The binder covers a mixed surface on a DUF6894 domain-containing protein from Aurantimonadaceae: nonpolar side chains from strands and helices, alongside an aspartate-rich loop. The binder is a nanobody, and both chains are numbered sequentially. All structures and binding effects described here are computed, not measured.

Target sequence: MPRYYFDIEDQDDLSRDDTGIECTSRDAIRNAAVDALPDLARDLILGDEHHTIVVLVRDETGRKIYRASLTVDAAWLDGPER

Starting nanobody: EVQLVESGGGLVQPGGSLTLSCAASGFTISTYDMAWYRQAPGKKRELVAGIGVFGRTNYMDSVKGRFTISRDNAKNSVYLQMNSLRAEDTAVYYCAANHIFSRGGPDYWGQGTLVTVSS

Initially, the binder's CDR1 loop meets target Asp17 and Thr19. In CDR2, Phe54 lies against target Ile8, Leu40, Asp43 and Leu44, and Arg56 pairs with Asp43. In CDR3, His99 hydrogen-bonds to target Asp17, Phe101 sits among nonpolar target residues, and Arg103 pairs with target Asp35. All substitutions below are in the binder.

## Design 1

What follows from changing serine 30 to arginine in CDR1 and phenylalanine 54 to tyrosine in CDR2?

Result: A predicted gain, and both are kept. Ser30 has no steady contact, whereas the longer arginine hydrogen-bonds to target Ser15 and the Arg16 backbone. Tyr54 retains target Asp43 and Leu44 but leaves Ile8 and Leu40. Neither substitution can be credited alone.

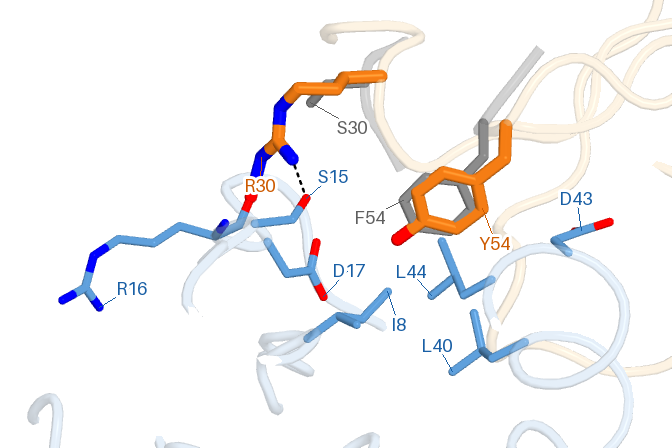
Serine 30 to arginine and phenylalanine 54 to tyrosine (old gray, new orange), with target Ser15, Arg16, Asp43 and Leu44 (blue). The close-ups each come from a single predicted structure, whose polar contacts are dashed; the description keeps to bonds found in a majority of the models.

## Design 2

How does threonine 31 to valine, in CDR1, compare with design 1?

Result: It is predicted to stabilize the complex and is carried forward. Thr31 only grazes the target in design 1, while valine, similar in size but nonpolar, rests against target Asp17. Binder Thr28 and Tyr32 gain hydrogen bonds to target Asp18 and Thr19 as Arg30 loses its own, so the benefit may involve the whole loop settling differently.

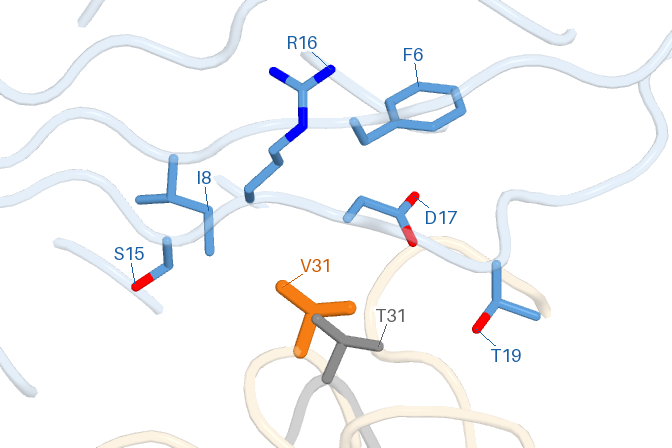
Threonine 31 to valine, with target Arg16, Asp17 and Thr19.

## Design 3

What if CDR1 also takes threonine 28 to serine, isoleucine 29 to phenylalanine and tyrosine 32 to phenylalanine?

Result: A predicted gain makes this the best design so far. Ser28 hydrogen-bonds to the backbone of target Asp18 and Thr19 and to the Thr19 side chain. Phe32 still touches Thr19, without tyrosine's hydrogen bond, and position 29 has no steady contact either way. Binder Phe27, Arg30 and His99 gain contacts with target Thr19, Asp13 and Gly20, respectively. The substitutions' effects cannot be separated.

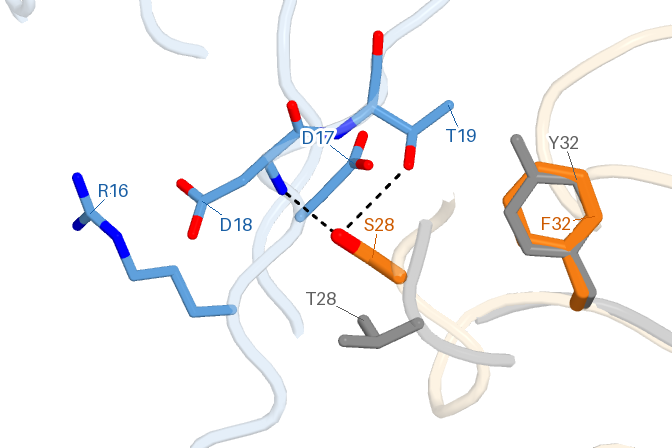
Threonine 28 to serine and tyrosine 32 to phenylalanine, with target Asp18 and Thr19.

## Design 4

Starting from design 3, what does serine 28 to asparagine do?

Result: A large predicted loss, so serine stays. Asparagine hydrogen-bonds to target Asp18 but gives up the bonds to Thr19, and binder Arg30 loses its salt bridge to target Asp13. The larger amide probably cannot nestle against the loop as a hydroxyl does.

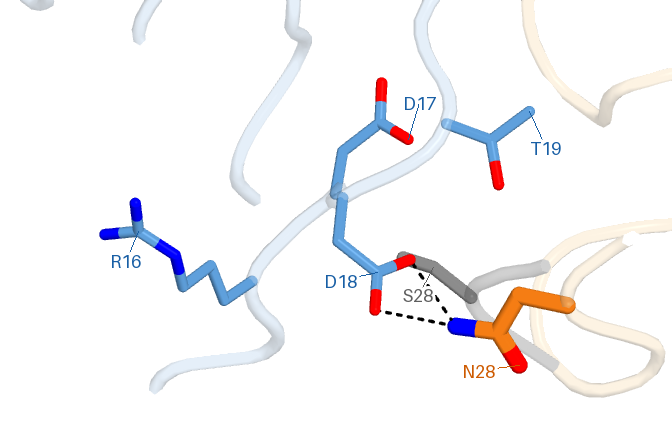
Serine 28 to asparagine, with target Asp18 and Thr19.

## Design 5

How does tyrosine 54 to isoleucine fare?

Result: It is predicted to destabilize the complex and is dropped. Both side chains touch target Leu40, Asp43 and Leu44, so the contacts do not explain the difference.

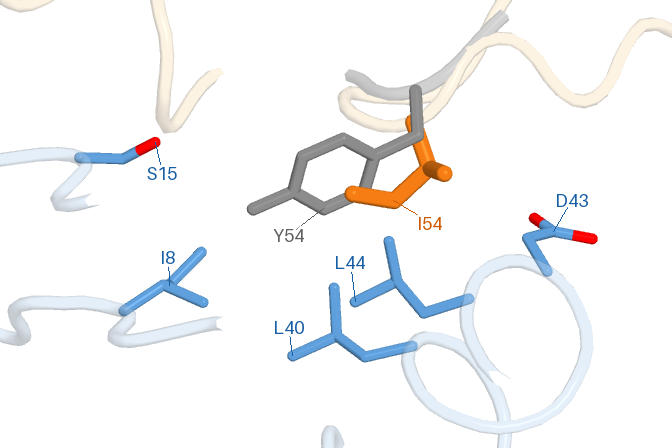
Tyrosine 54 to isoleucine, with target Leu40, Asp43 and Leu44.

## Design 6

What is the effect of valine 31 to tyrosine?

Result: Predicted binding is about unchanged, and valine stays. Beyond valine's partners, target Ser15 and Asp17, tyrosine reaches Phe6, Ile8 and Arg16 and hydrogen-bonds to the strand backbone. However, binder Phe27, Ser28 and Arg30 each lose an interaction, which may cancel the benefit.

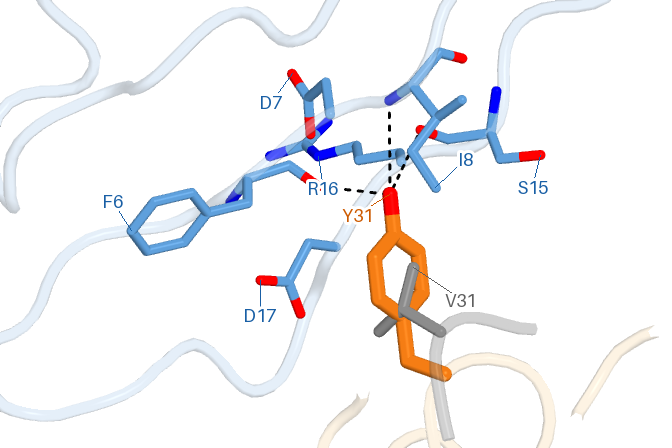
Valine 31 to tyrosine, with target Phe6, Ile8, Ser15 and Asp17.

## Design 7

What comes of combining tyrosine 54 to phenylalanine, arginine 56 to lysine and arginine 103 to threonine?

Result: A predicted loss, and none is kept. Phe54 trades target Asp43 for Ile8. Lys56 preserves the salt bridge to target Asp43 but no longer lies against Arg42, and neutral Thr103 loses the bridge to target Asp35. Any of these could contribute.

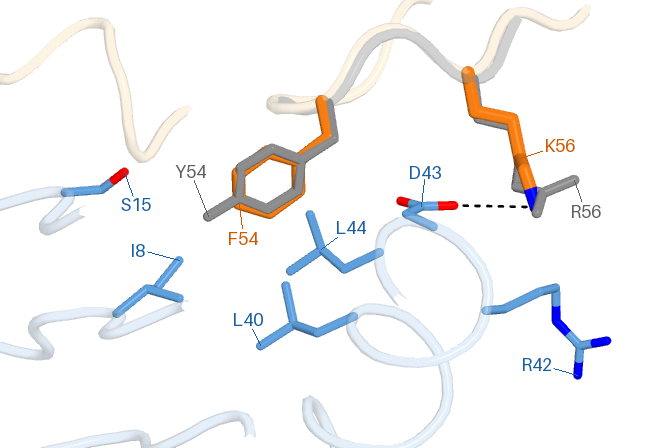
Tyrosine 54 to phenylalanine and arginine 56 to lysine, with target Ile8, Arg42 and Asp43.

## Design 8

What if tyrosine 54 to phenylalanine comes with arginine 56 to glutamine?

Result: The pair is predicted to destabilize the complex and is set aside. The binder sits differently, with both positions leaving the helix around target Asp43: Phe54 moves to the patch around target Phe6 and Ala36, and Gln56 to the Asp17 loop. Losing the salt bridge may remove an anchor for CDR2.

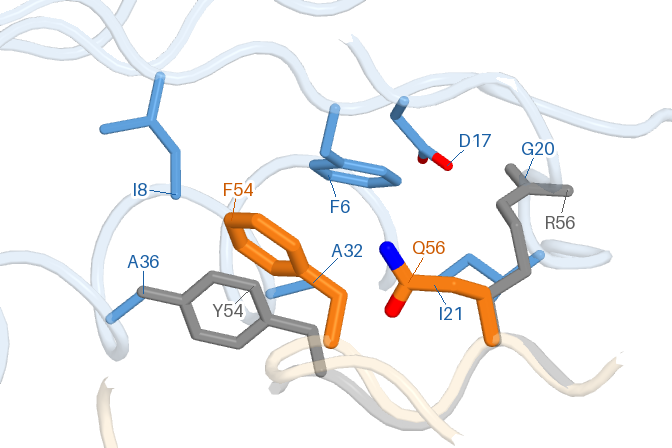
Tyrosine 54 to phenylalanine and arginine 56 to glutamine, with the old binder overlaid on the new pose, near target Phe6, Asp17 and Ala36.

## Design 9

How do serine 28 to arginine and tyrosine 54 to valine fare together?

Result: The predicted loss is large, and both are discarded. The binder cannot be placed reliably, so no new contacts can be read. Disturbing its hold on both the target's Thr19 loop and its Leu44 helix is a plausible cause.

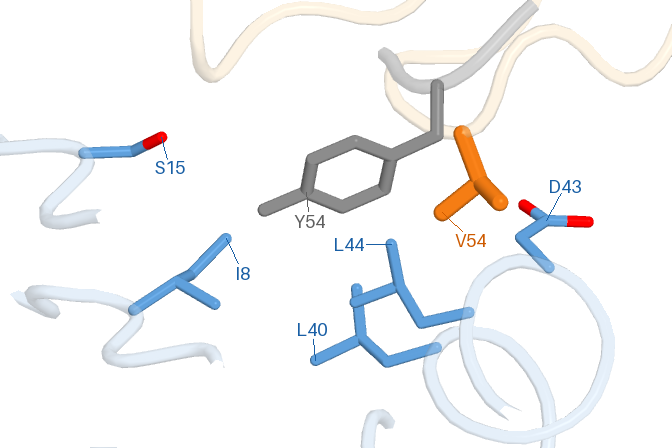
Tyrosine 54 to valine, with the variant overlaid on the earlier pose, near target Leu40, Asp43 and Leu44.

## Design 10

What does serine 28 to methionine do?

Result: It is predicted to destabilize the complex greatly, so serine remains. Methionine lies against target Asp17 and Asp18 and keeps its backbone bond to Thr19, but the hydroxyl's bonds vanish. Binder Arg30, Val31 and Tyr54 also lose contacts, suggesting that bulk here shifts the wider interface.

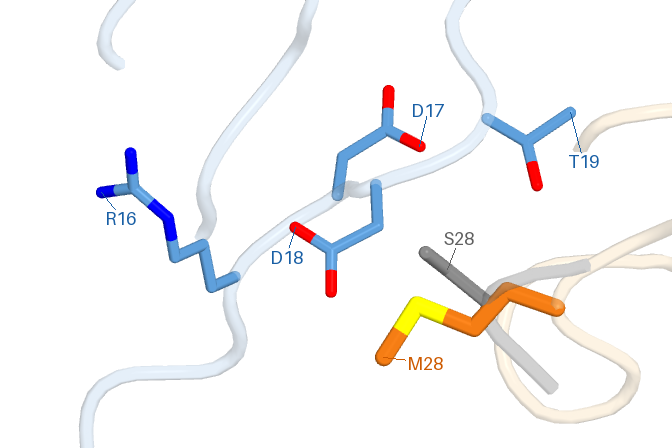
Serine 28 to methionine, with target Asp17, Asp18 and Thr19.

## Design 11

In CDR3, what follows from serine 102 to glutamine?

Result: There is little predicted change, and serine is retained. Both residues touch target Ile21, and the longer amide finds no new partner.

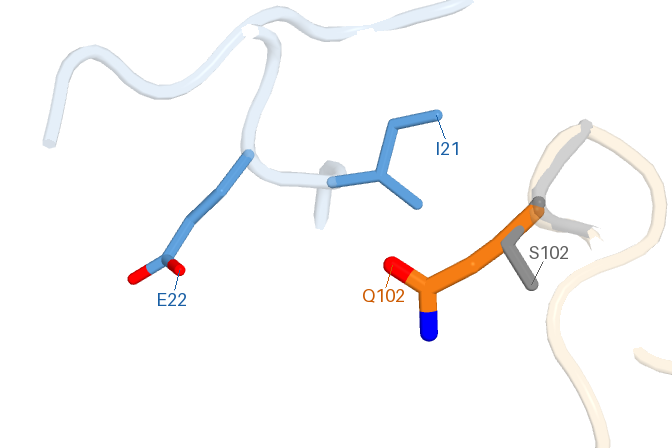
Serine 102 to glutamine, with target Ile21 and Glu22.

## Design 12

How does the complex respond to arginine 103 to tyrosine?

Result: Predicted stability stays about level, so arginine stays. The salt bridge to target Asp35 gives way to hydrogen bonds with Asp35 and the Asn31 backbone. Either these compensate or the bridge contributes little.

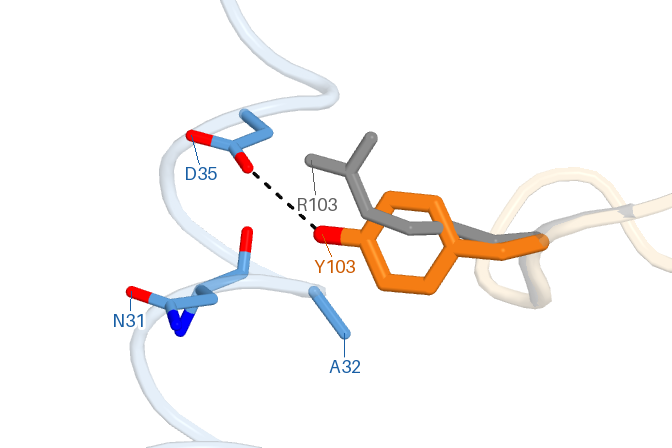
Arginine 103 to tyrosine, with target Asn31 and Asp35.

## Design 13

Back in CDR1, what is the effect of phenylalanine 32 to asparagine?

Result: A large predicted loss, and phenylalanine is kept. Its ring rests on target Thr19, whereas the small, polar asparagine has no steady partner. Binder Ile100 gains contact with target Leu40, but target Asp43 loses its bridge to binder Arg56 and lies near the like-charged binder Asp33. The ring may help orient the whole binder.

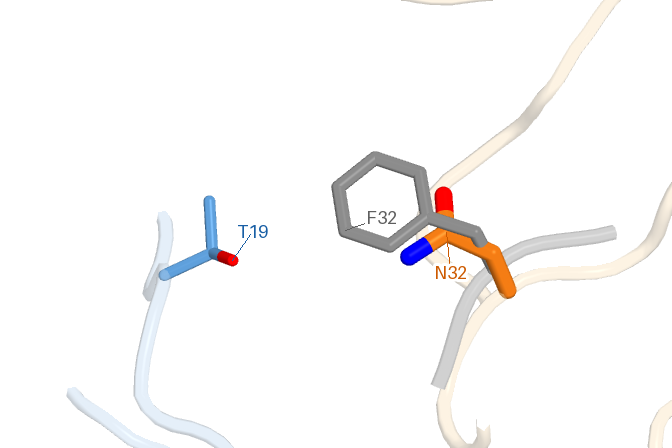
Phenylalanine 32 to asparagine, with target Thr19.

## Design 14

What happens with serine 28 to threonine, arginine 30 to serine and tyrosine 54 to phenylalanine?

Result: Together they give a predicted loss and are dropped. Thr28 preserves serine's hydrogen bonds and Phe54 keeps tyrosine's partners, but Ser30 loses target Asp13 and Ser15. That suggests the missing arginine matters, though it is not tested alone and binder Phe27 and Ser102 also lose contacts.

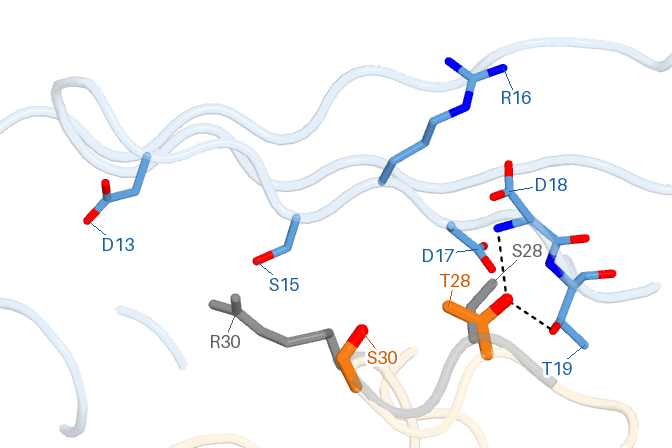
Serine 28 to threonine and arginine 30 to serine, with target Asp13, Ser15, Asp18 and Thr19.

## Design 15

What do arginine 103 to serine and tyrosine 108 to phenylalanine do in CDR3?

Result: They are predicted to be roughly neutral and are not adopted. Position 103 loses its bridge to target Asp35, and position 108 its glancing contact with target Thr19. The bridge therefore seems dispensable.

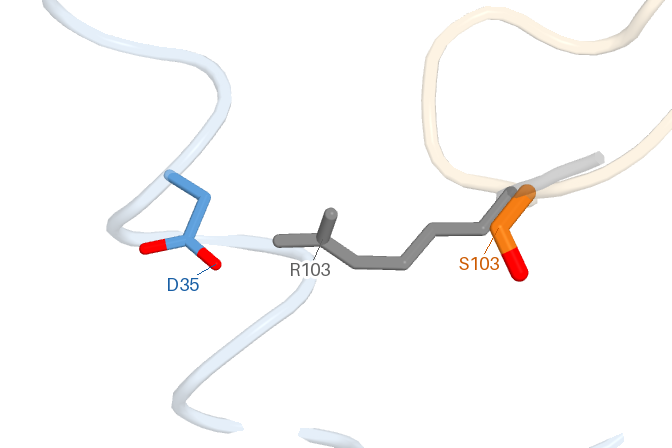
Arginine 103 to serine, with target Asp35.

## Design 16

How does arginine 56 to tryptophan fare alongside serine 102 to glutamate?

Result: The combination is predicted to destabilize the complex and is not kept. Trp56 touches target Arg42 but cannot form a salt bridge with Asp43. Glu102 still meets target Ile21, and Tyr54 adds target Ile8. The lost bridge is a likely cause, although adding negative charge near an acidic surface could also matter.

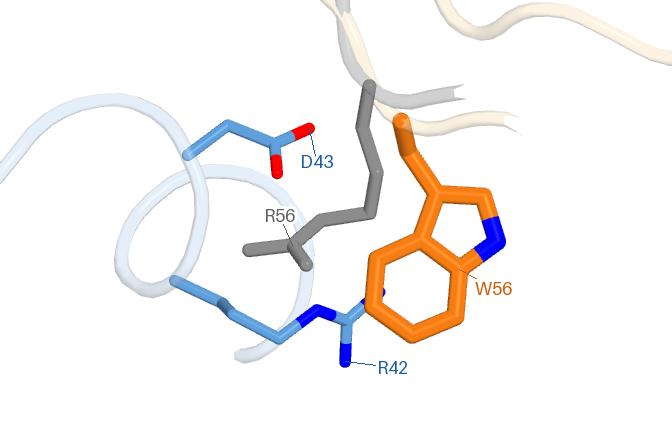
Arginine 56 to tryptophan, with target Arg42 and Asp43.

## Design 17

What comes of phenylalanine 101 to proline with serine 102 to threonine?

Result: A large predicted loss rules out the pair. No reliable binding arrangement emerges. Beforehand, Phe101 sits among target Phe6, Ile8, Ala32, Ala33, Ala36 and Val55, while Ser102 touches target Ile21. Since position 102 tolerates glutamine, proline is the likelier cause: it removes the aromatic ring and constrains the backbone.

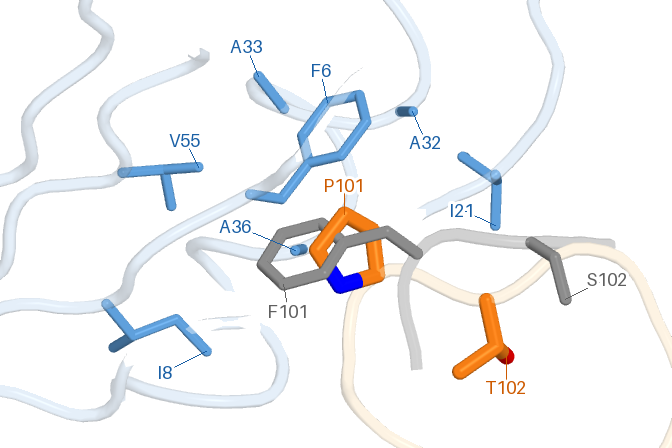
Phenylalanine 101 to proline and serine 102 to threonine, with target Phe6, Ile8, Ile21 and Ala36.

## What the predictions favor

Design 3 is the best overall, with a confidently modelled interface and a large predicted gain over the start. It carries Ser28, Phe29, Arg30, Val31, Phe32 and Tyr54.

Final nanobody: EVQLVESGGGLVQPGGSLTLSCAASGFSFRVFDMAWYRQAPGKKRELVAGIGVYGRTNYMDSVKGRFTISRDNAKNSVYLQMNSLRAEDTAVYYCAANHIFSRGGPDYWGQGTLVTVSS

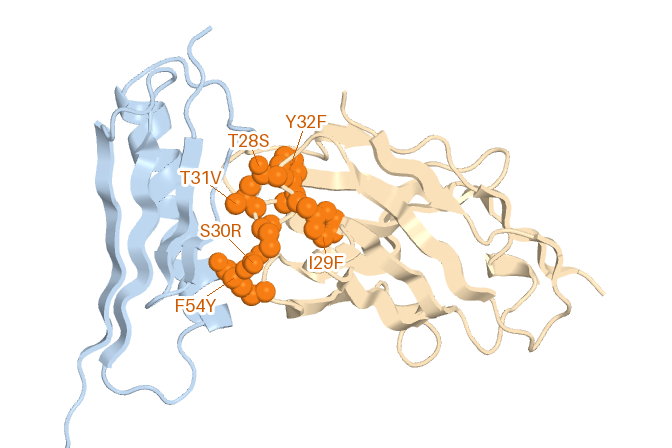
The final complex, with the target pale blue, the binder pale orange and the substituted side chains as orange spheres.

Along the target's acidic loop, the predictions favor a small hydroxyl side chain at binder position 28, an aromatic ring at 32, and valine or tyrosine at 31. Arginine at 30 appears useful for reaching target Asp13. Against the helix, they favor tyrosine over isoleucine at binder position 54 and, probably, a positive charge at 56 facing target Asp43. Binder Phe101 appears to anchor the nonpolar patch, while His99 meets the loop but is never varied.

Binder positions 102 and 103 are more forgiving. The changes to avoid are longer side chains at 28, a small polar residue at 32 and, judging from combined substitutions, an uncharged residue at 56 or proline at 101.